Side-chain swaps in a minibinder against a YlxR domain-containing protein

The target, a YlxR domain-containing protein or possibly one domain of it: MSGRTQARACPERTCVGCRERAAKSDLLRVVAIGDECVSDPRGTLPGRGAYVHPAVVCLDQAVRRRAFPRALRSAGALDTEGLRKTLAAPAEATP

The starting design, a helical minibinder of 86 residues: EDAFVEGILRKYYKEFKALSKTLSFEQVMRRLMARIRPDVYRYLRREGVAKSEQRREARRLLRMLTSSFKEIYEVLQRRFRQSNNQ

Computed backbone of the complex, before any changes:
Amino acid sequence: MSGRTQARACPERTCVGCRERAAKSDLLRVVAIGDECVSDPRGTLPGRGAYVHPAVVCLDQAVRRRAFPRALRSAGALDTEGLRKTLAAPAEATP
Amino acid sequence: EDAFVEGILRKYYKEFKALSKTLSFEQVMRRLMARIRPDVYRYLRREGVAKSEQRREARRLLRMLTSSFKEIYEVLQRRFRQSNNQ
């Protein structure tokens, strides 16, 4: 069984932390609201988005590189602590 | 219109976040809608929307805003639960 004749294109984005490309579905969309980065897991919030692996190591790299203000076109610094708490919590348990 | 929705979210985010710590989503939105609704109509007038269409367009924008605030509310409740469990 050789050759894949039907492949569905998966959109890719670049993680702003580690700078690696990944399927959009593997990345977390983040938007700026007020002075904060807010996760957008459904991808429905308005405005420019940035994408990052949902891992604290990639978030910390993005913060260190000041990637969010640049990617989100924010004039000032953005608070990422709430986003860090979201990534550090177990997200799989839904009541 | 995307910029308008983003602007409303930004304008009310701090108050929305503070109220969401203690109030349900419906209670928070009831408080904020008294100010958001006039903002929506002001925007529609500024954009030249015909008066006969303003109610329909305002309902559409208010539904979009409510959906966006609800998504933010769910994100915030997750953060509050984690902080309280420490």
């Amino acid at each position: 069984m050789s050759g894949r004749t039907q492949a569905r294109a998966c959109p890719e984005r670049t993680c702003v932390g580690c700078r690696e490309r990944a399927a959009k579905s593997d990345l977390l969309r983040v938007v700026a609201i007020g002075d904060e980065c807010v996760s957008d897991p459904r991808g429905t919030l308005p405005g420019r988005g940035a994408y990052v692996h949902p891992a604290v190591v990639c978030l910390d790299q993005a913060v260190r590189r000041r990637a969010f203000p640049r990617a989100l076109r924010s004039a000032g610094a953005l608070d990422t602590e709430g986003l860090r708490k979201t990534l550090a919590a177990p997200a799989e348990a839904t009541p | 219109e995307d910029a308008f929705v983003e602007g409303i979210l930004r304008k009310y985010y701090k108050e929305f976040k503070a109220l969401s710590k203690t109030l349900s989503f419906e209670q928070v939105m009831r408080r904020l809608m008294a100010r958001i609704r006039p903002d929506v109509y002001r925007y529609l007038r500024r954009e030249g929307v015909a008066k006969s269409e303003q109610r329909r367009e305002a309902r559409r924008l208010l539904r979009m805003l409510t959906s966006s605030f609800k998504e933010i509310y769910e994100v915030l409740q997750r953060r509050f639960r984690q902080s309280n469990n420490q």

The site on the target combines strand residues (V31 to I33, E36, V38 and S39), loop residues (G34, D40 to G47, and A89) and part of a helix (G82, L83, K85 and T86). All structures and outcomes here, however plausible, are computed rather than measured.

Each step makes one swap in the binder and compares the result with the parent sequence, meaning the best design so far. The starting design cannot be placed on the target with confidence.

1. Q: Is D2L predicted to be a gain-of-affinity swap? A: No, predicted affinity falls. Near the start of the binder's first helix, a small acidic side chain gives way to a hydrophobic one. Aspartate often stabilizes the beginning of a helix, which may matter here, but neither design has a reliable placement from which to read contacts. We keep D2.

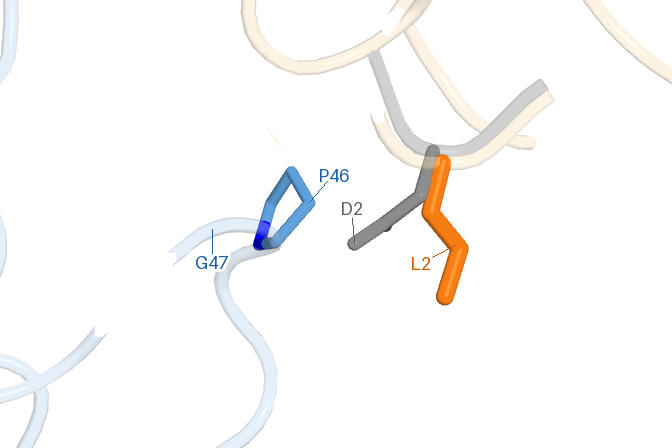
D2L near target P46 and G47, with the old side chain in gray, the new one in orange and the target's residues in blue. Dashes in these pictures mark polar contacts in a single prediction; the text counts only contacts that most of the models share.

2. Q: Is the L9E variant predicted to improve on the parent sequence? A: No, it is a step backward. This swap puts a negative charge where the first helix had a hydrophobic side chain. Burying that charge would be costly, though with both binding modes uncertain this is only a possible explanation. L9 stays.

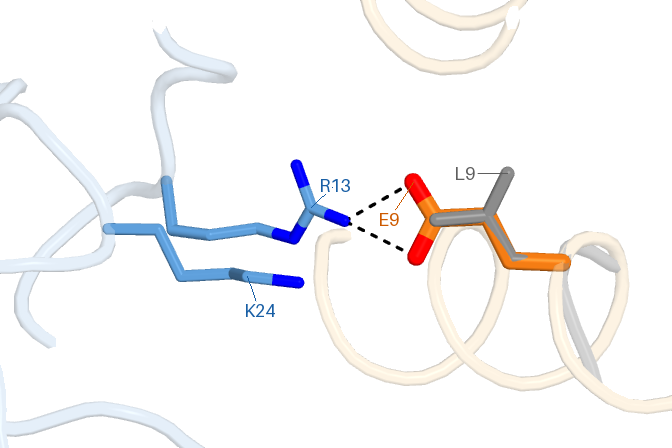
L9E with target R13 and K24, the old binder laid onto the new pose.

3. Q: Does V5Y cost us anything in modelled binding? A: Yes, some is predicted to be lost. Tyrosine brings a large ring and a hydroxyl to a first-helix position that held a compact valine. It may be too bulky, but there is no trustworthy interface against which to check that idea. The swap is dropped.

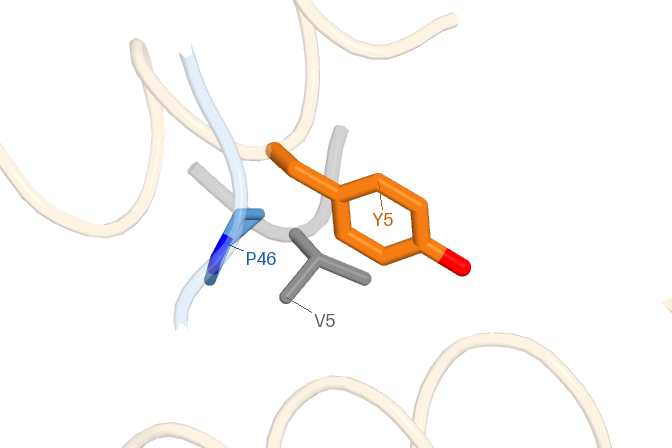
V5Y shown with target P46.

4. Q: Does E71A leave the binder's predicted binding better or worse than that of the parent sequence? A: Worse. In the third helix, alanine removes both the charge and the reach of glutamate. Alanine generally suits helices, so the loss of a useful side chain seems likelier than damage to the fold, although the contacts remain unresolved. We keep E71.

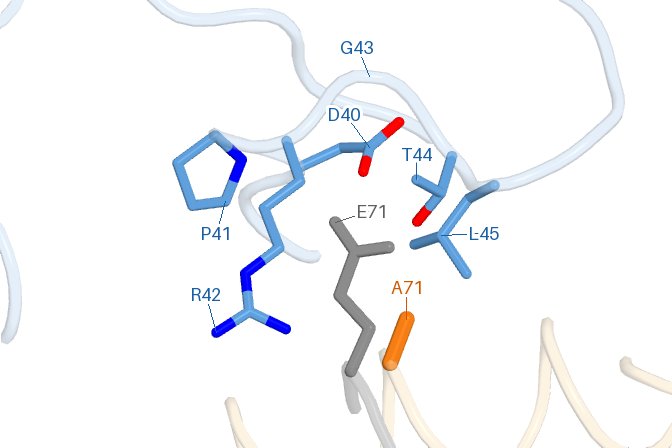
E71A beside the target loop from D40 to L45.

5. Q: Should we expect E6K to raise affinity? A: No, the computed affinity drops. The swap reverses a charge on the first helix and lengthens the side chain. Neither version settles convincingly on the target, so we cannot tell which change is responsible. The parent sequence stands.

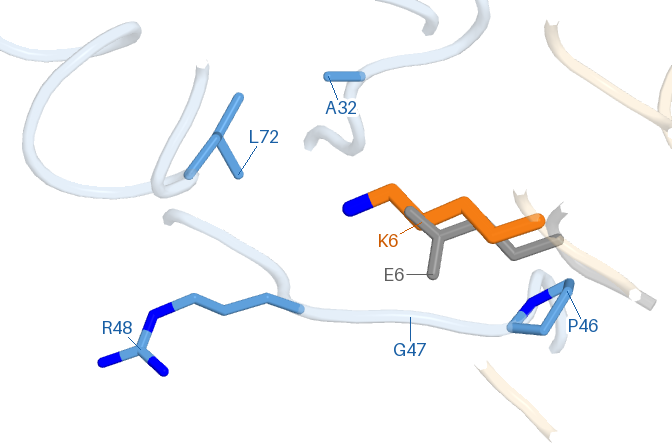
E6K with target A32, P46, G47, R48 and L72.

6. Q: Would E71L be an improvement on the parent sequence, by prediction? A: No, it is a setback. Leucine retains much of glutamate's bulk but none of its polarity. Since alanine also fares worse at this third-helix position, we might infer that a polar tip matters, though we have no dependable contacts to confirm it. E71 stays again.

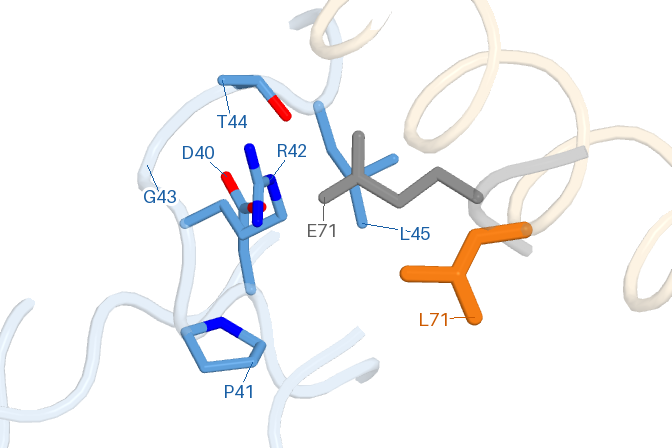
E71L alongside target D40, P41, R42, G43, T44 and L45.

7. Q: Is there a predicted price in binding for R79H? A: Yes, modelled binding weakens. Late in the third helix, a long, positively charged side chain becomes a shorter, mostly neutral ring. The binder's position is uncertain before and after, leaving the loss unexplained. Histidine is not carried forward.

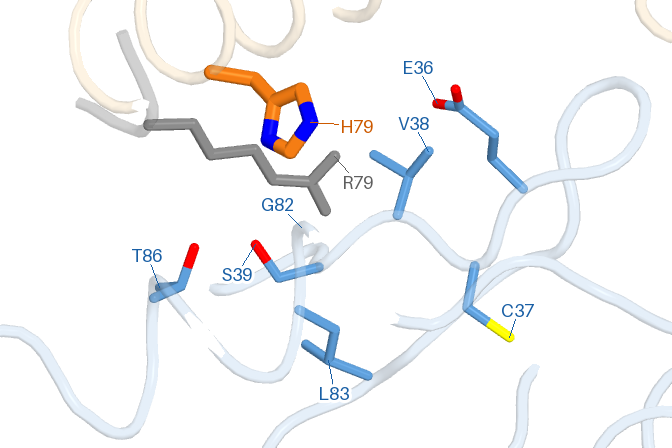
R79H with target E36 to S39, G82, L83 and T86.

8. Q: With E71R, is binding expected to be better or worse? A: Neither; predicted binding looks about equal. The charge reverses, yet arginine is tolerated where alanine and leucine are not. This suggests that length and polarity count for more at binder position 71 than the sign of the charge, although the placement is still unreliable. With no gain, we retain glutamate.

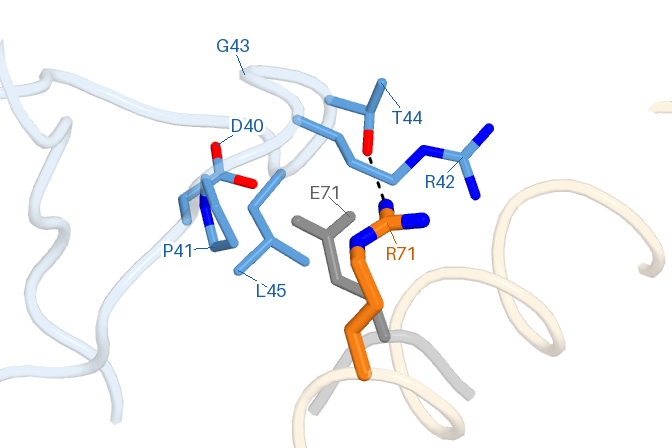
E71R and the target's D40 to L45 loop.

9. Q: Is L9V a swap that gains affinity in the model? A: No, it reduces predicted affinity. Valine is still hydrophobic, but it is shorter than leucine and branches next to the backbone, which helices tolerate less well. Taken with L9E, this hints that the first helix needs both reach and hydrophobicity here; no firm contacts are available to test that. We keep L9.

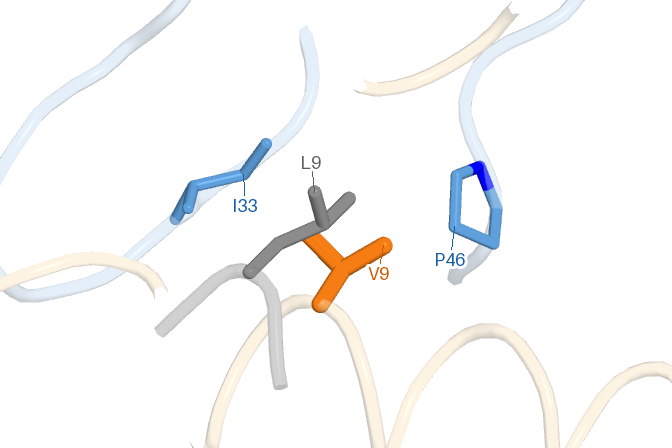
L9V shown with target I33 and P46.

10. Q: Is the R79Q variant predicted to do better than the parent sequence? A: Yes, it is a large improvement. The binder now has a well-defined position on the target. From the third helix, Q79 rests against target G82 and hydrogen-bonds both to that residue's backbone and to target T86. Histidine fares worse than arginine here, so removing the charge is unlikely to be the whole explanation. Glutamine's flexible amide probably has the reach and geometry to meet these polar groups on the target's helix. R79Q enters the parent sequence.

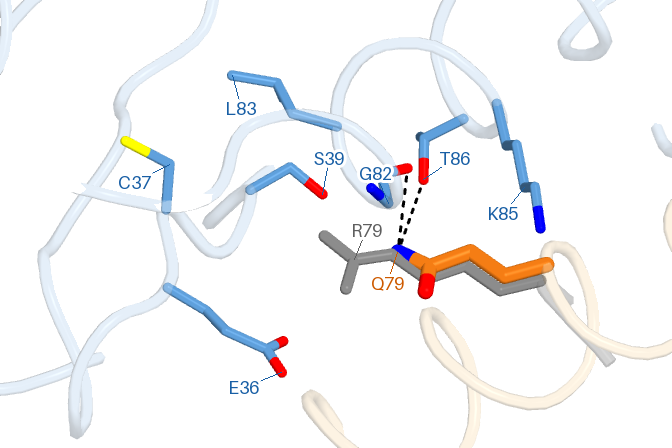
R79Q with target E36, C37, S39, G82, L83, K85 and T86.

11. Q: Does L9M cost any predicted binding? A: Yes, the modelled binding is weaker. Binder L9 lies against target P46, and methionine keeps that contact while also reaching target I33. Next door, however, binder R10 loses its hydrogen bond to the backbone of target A32. The longer, more flexible side chain may disturb how the first helix sits, so an added contact need not be a net gain. L9 remains.

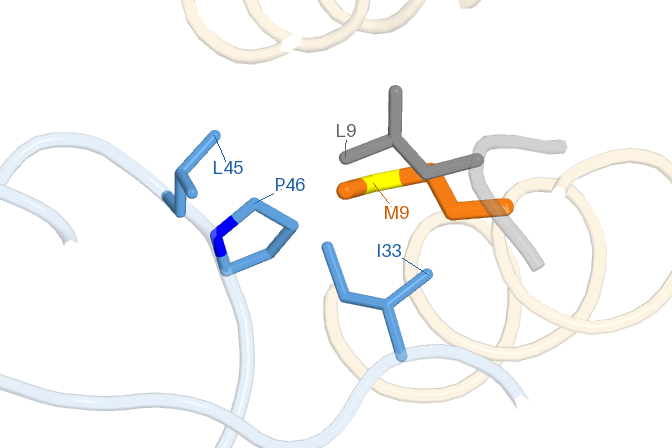
L9M with target I33, L45 and P46.

12. Q: Does E6A leave computed binding better or worse than in the parent sequence? A: Worse. Both glutamate and alanine touch target P46, but the hydrogen bond from binder R10 to the backbone of target A32 again disappears. Alanine may be too small to support this part of the interface. Size alone seems insufficient, though, since lysine also fares worse in the earlier parent sequence. We discard the swap.

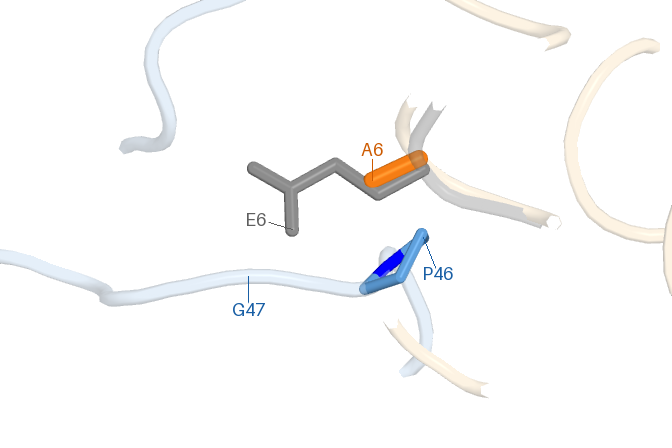
E6A beside target P46 and G47.

13. Q: Is V5L expected to bring a gain in affinity? A: Yes, predicted affinity improves. Leucine, like valine, sits against the ring of target P46. Elsewhere, binder D2 gains a hydrogen bond to the backbone of target G47, and binder E71 comes into contact with target L45. A slightly longer aliphatic side chain that favors helices may seat the binder better along this loop, whereas tyrosine may be too much. V5L joins R79Q in the parent sequence.

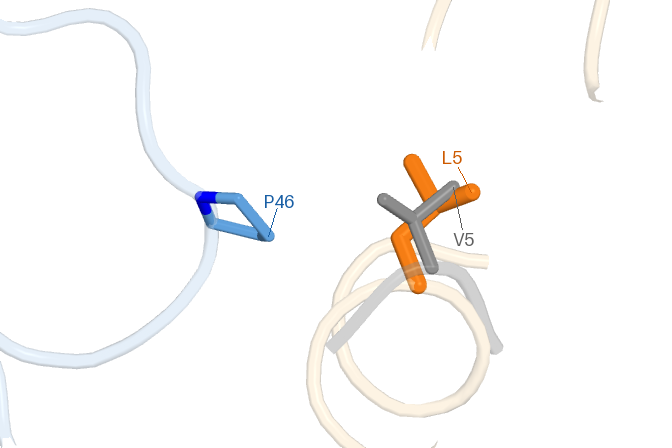
V5L shown with target P46.

14. Q: Do the predictions put V75K ahead of the parent sequence? A: No, it falls far behind. On the third helix, V75 makes a hydrophobic contact with target P41. Lysine touches both P41 and target S39, and binder E71 gains a salt bridge with target R42. But E71 also gives up its hydrogen bond to the R42 backbone and its contact with target L45. A long, charged side chain probably fits poorly against the proline and shifts the neighboring contacts, at a cost the salt bridge cannot repay. We keep V75.

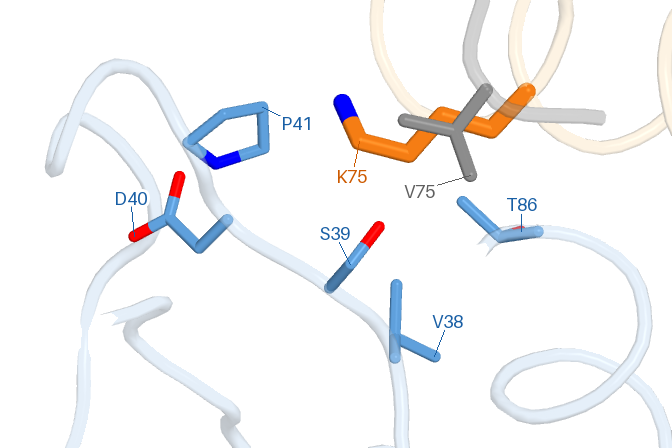
V75K with target V38, S39, D40, P41 and T86.

15. Q: Do we give up any modelled binding with R10K? A: No, predicted binding holds about level. In the current parent sequence, R10 on the first helix only grazes target I33 and G34, while lysine makes fuller contact with I33. Both are long and positively charged, and arginine now appears to contribute little, which may explain why they are interchangeable. R10 stays.

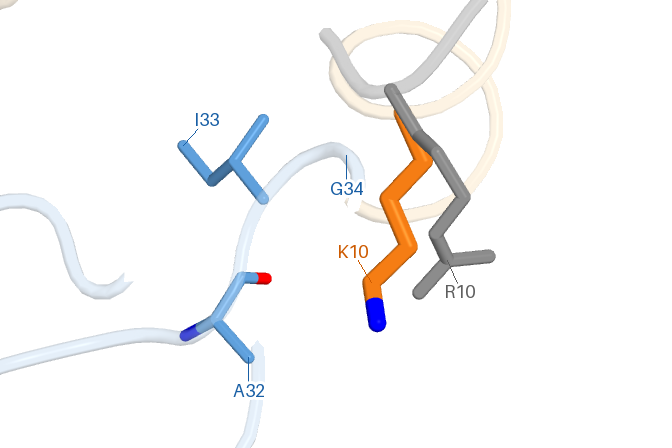
R10K near target A32, I33 and G34.

16. Q: Does Y13N make the expected binding better or worse? A: Far worse. From the first helix, Y13 lies across target I33, E36 and V38 and forms a hydrogen bond with E36. With asparagine, the binder no longer has a reliable placement at all. Tyrosine offers a broad ring for the hydrophobic strand residues and a hydroxyl for the acid, and a short amide presumably cannot do both jobs. Y13 is retained.

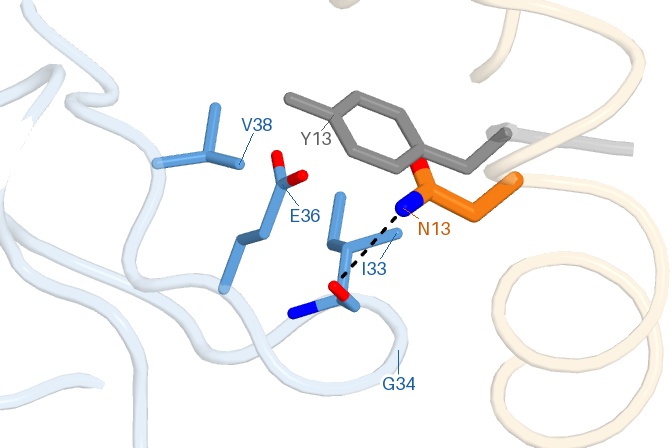
Y13N with target I33, G34, E36 and V38.

17. Q: Is E6H a gain-of-affinity swap, as computed? A: Yes, predicted affinity rises. In this parent sequence, binder E6 touches target P46 and G47. Histidine keeps both contacts and adds a hydrogen bond to the backbone of target A32, while binder L9 gains contact with target I33. A ring that can lie against the loop and also hydrogen-bond to the strand may be what alanine and lysine lack, although those swaps belong to earlier parent sequences. E6H is carried forward.

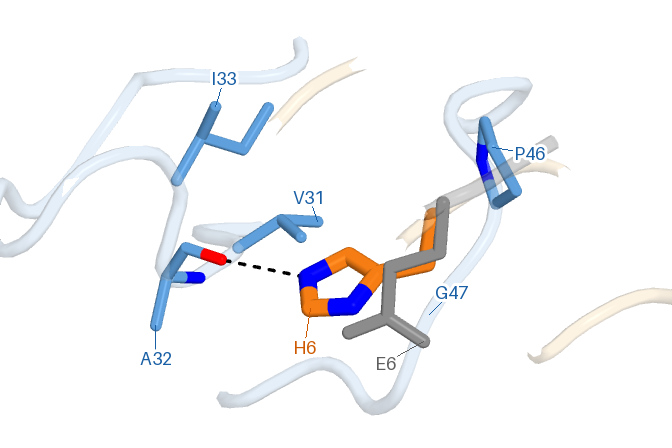
E6H with target V31, A32, I33, P46 and G47.

The best design of the series carries V5L, E6H and R79Q. It ranks far above the start, and its interface is predicted with confidence.

Its sequence: EDAFLHGILRKYYKEFKALSKTLSFEQVMRRLMARIRPDVYRYLRREGVAKSEQRREARRLLRMLTSSFKEIYEVLQRQFRQSNNQ

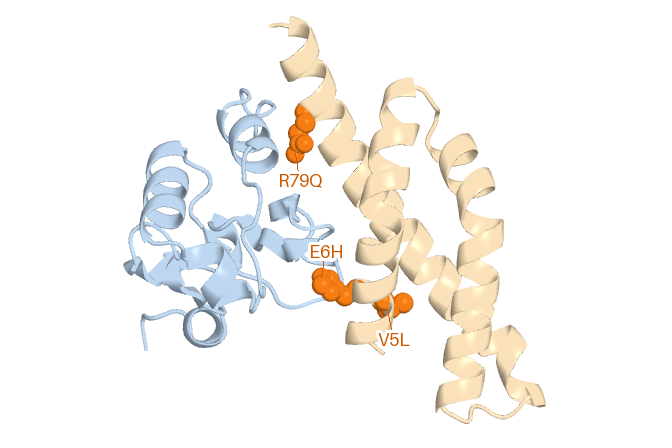
The whole final complex, with the target in pale blue, the binder in pale orange and the side chains that differ from the start as orange spheres.

What, then, does this target want from a binder? On the first helix, the predictions favor a close-fitting cluster around target P46, made by binder D2, L5, H6 and L9. Leucine is the preferred side chain among those tried at positions 5 and 9, while D2 and H6 add hydrogen bonds to the target backbone at G47 and A32, respectively. Further along, they strongly favor tyrosine over asparagine at position 13, where it covers target I33, G34, E36 and V38 and hydrogen-bonds to E36. Binder K17 forms a salt bridge with the same acid, though no swap tests its value, and position 10 accepts either arginine or lysine.

On the third helix, the predictions favor glutamine at position 79, facing target G82 and T86, which gives the largest gain of the series. They prefer a compact hydrophobic side chain at 75, against target P41, and a long polar one at 71. Binder E71 hydrogen-bonds to target T44 and the R42 backbone, despite lying close to the like charge of target D40. Binder I72, Q82 and S83 meet target L45, A89 and K85, respectively, but their contributions are untested.

Above all, the predictions argue against putting lysine at binder position 75 or shrinking Y13 to a small polar residue. They also disfavor leucine at 2, tyrosine at 5, alanine or lysine at 6, glutamate, valine or methionine at 9, nonpolar side chains at 71, and arginine or histidine at 79. What they favor overall is hydrophobic side chains sized to the target's prolines and strand surface, bordered by polar groups that can reach its backbone.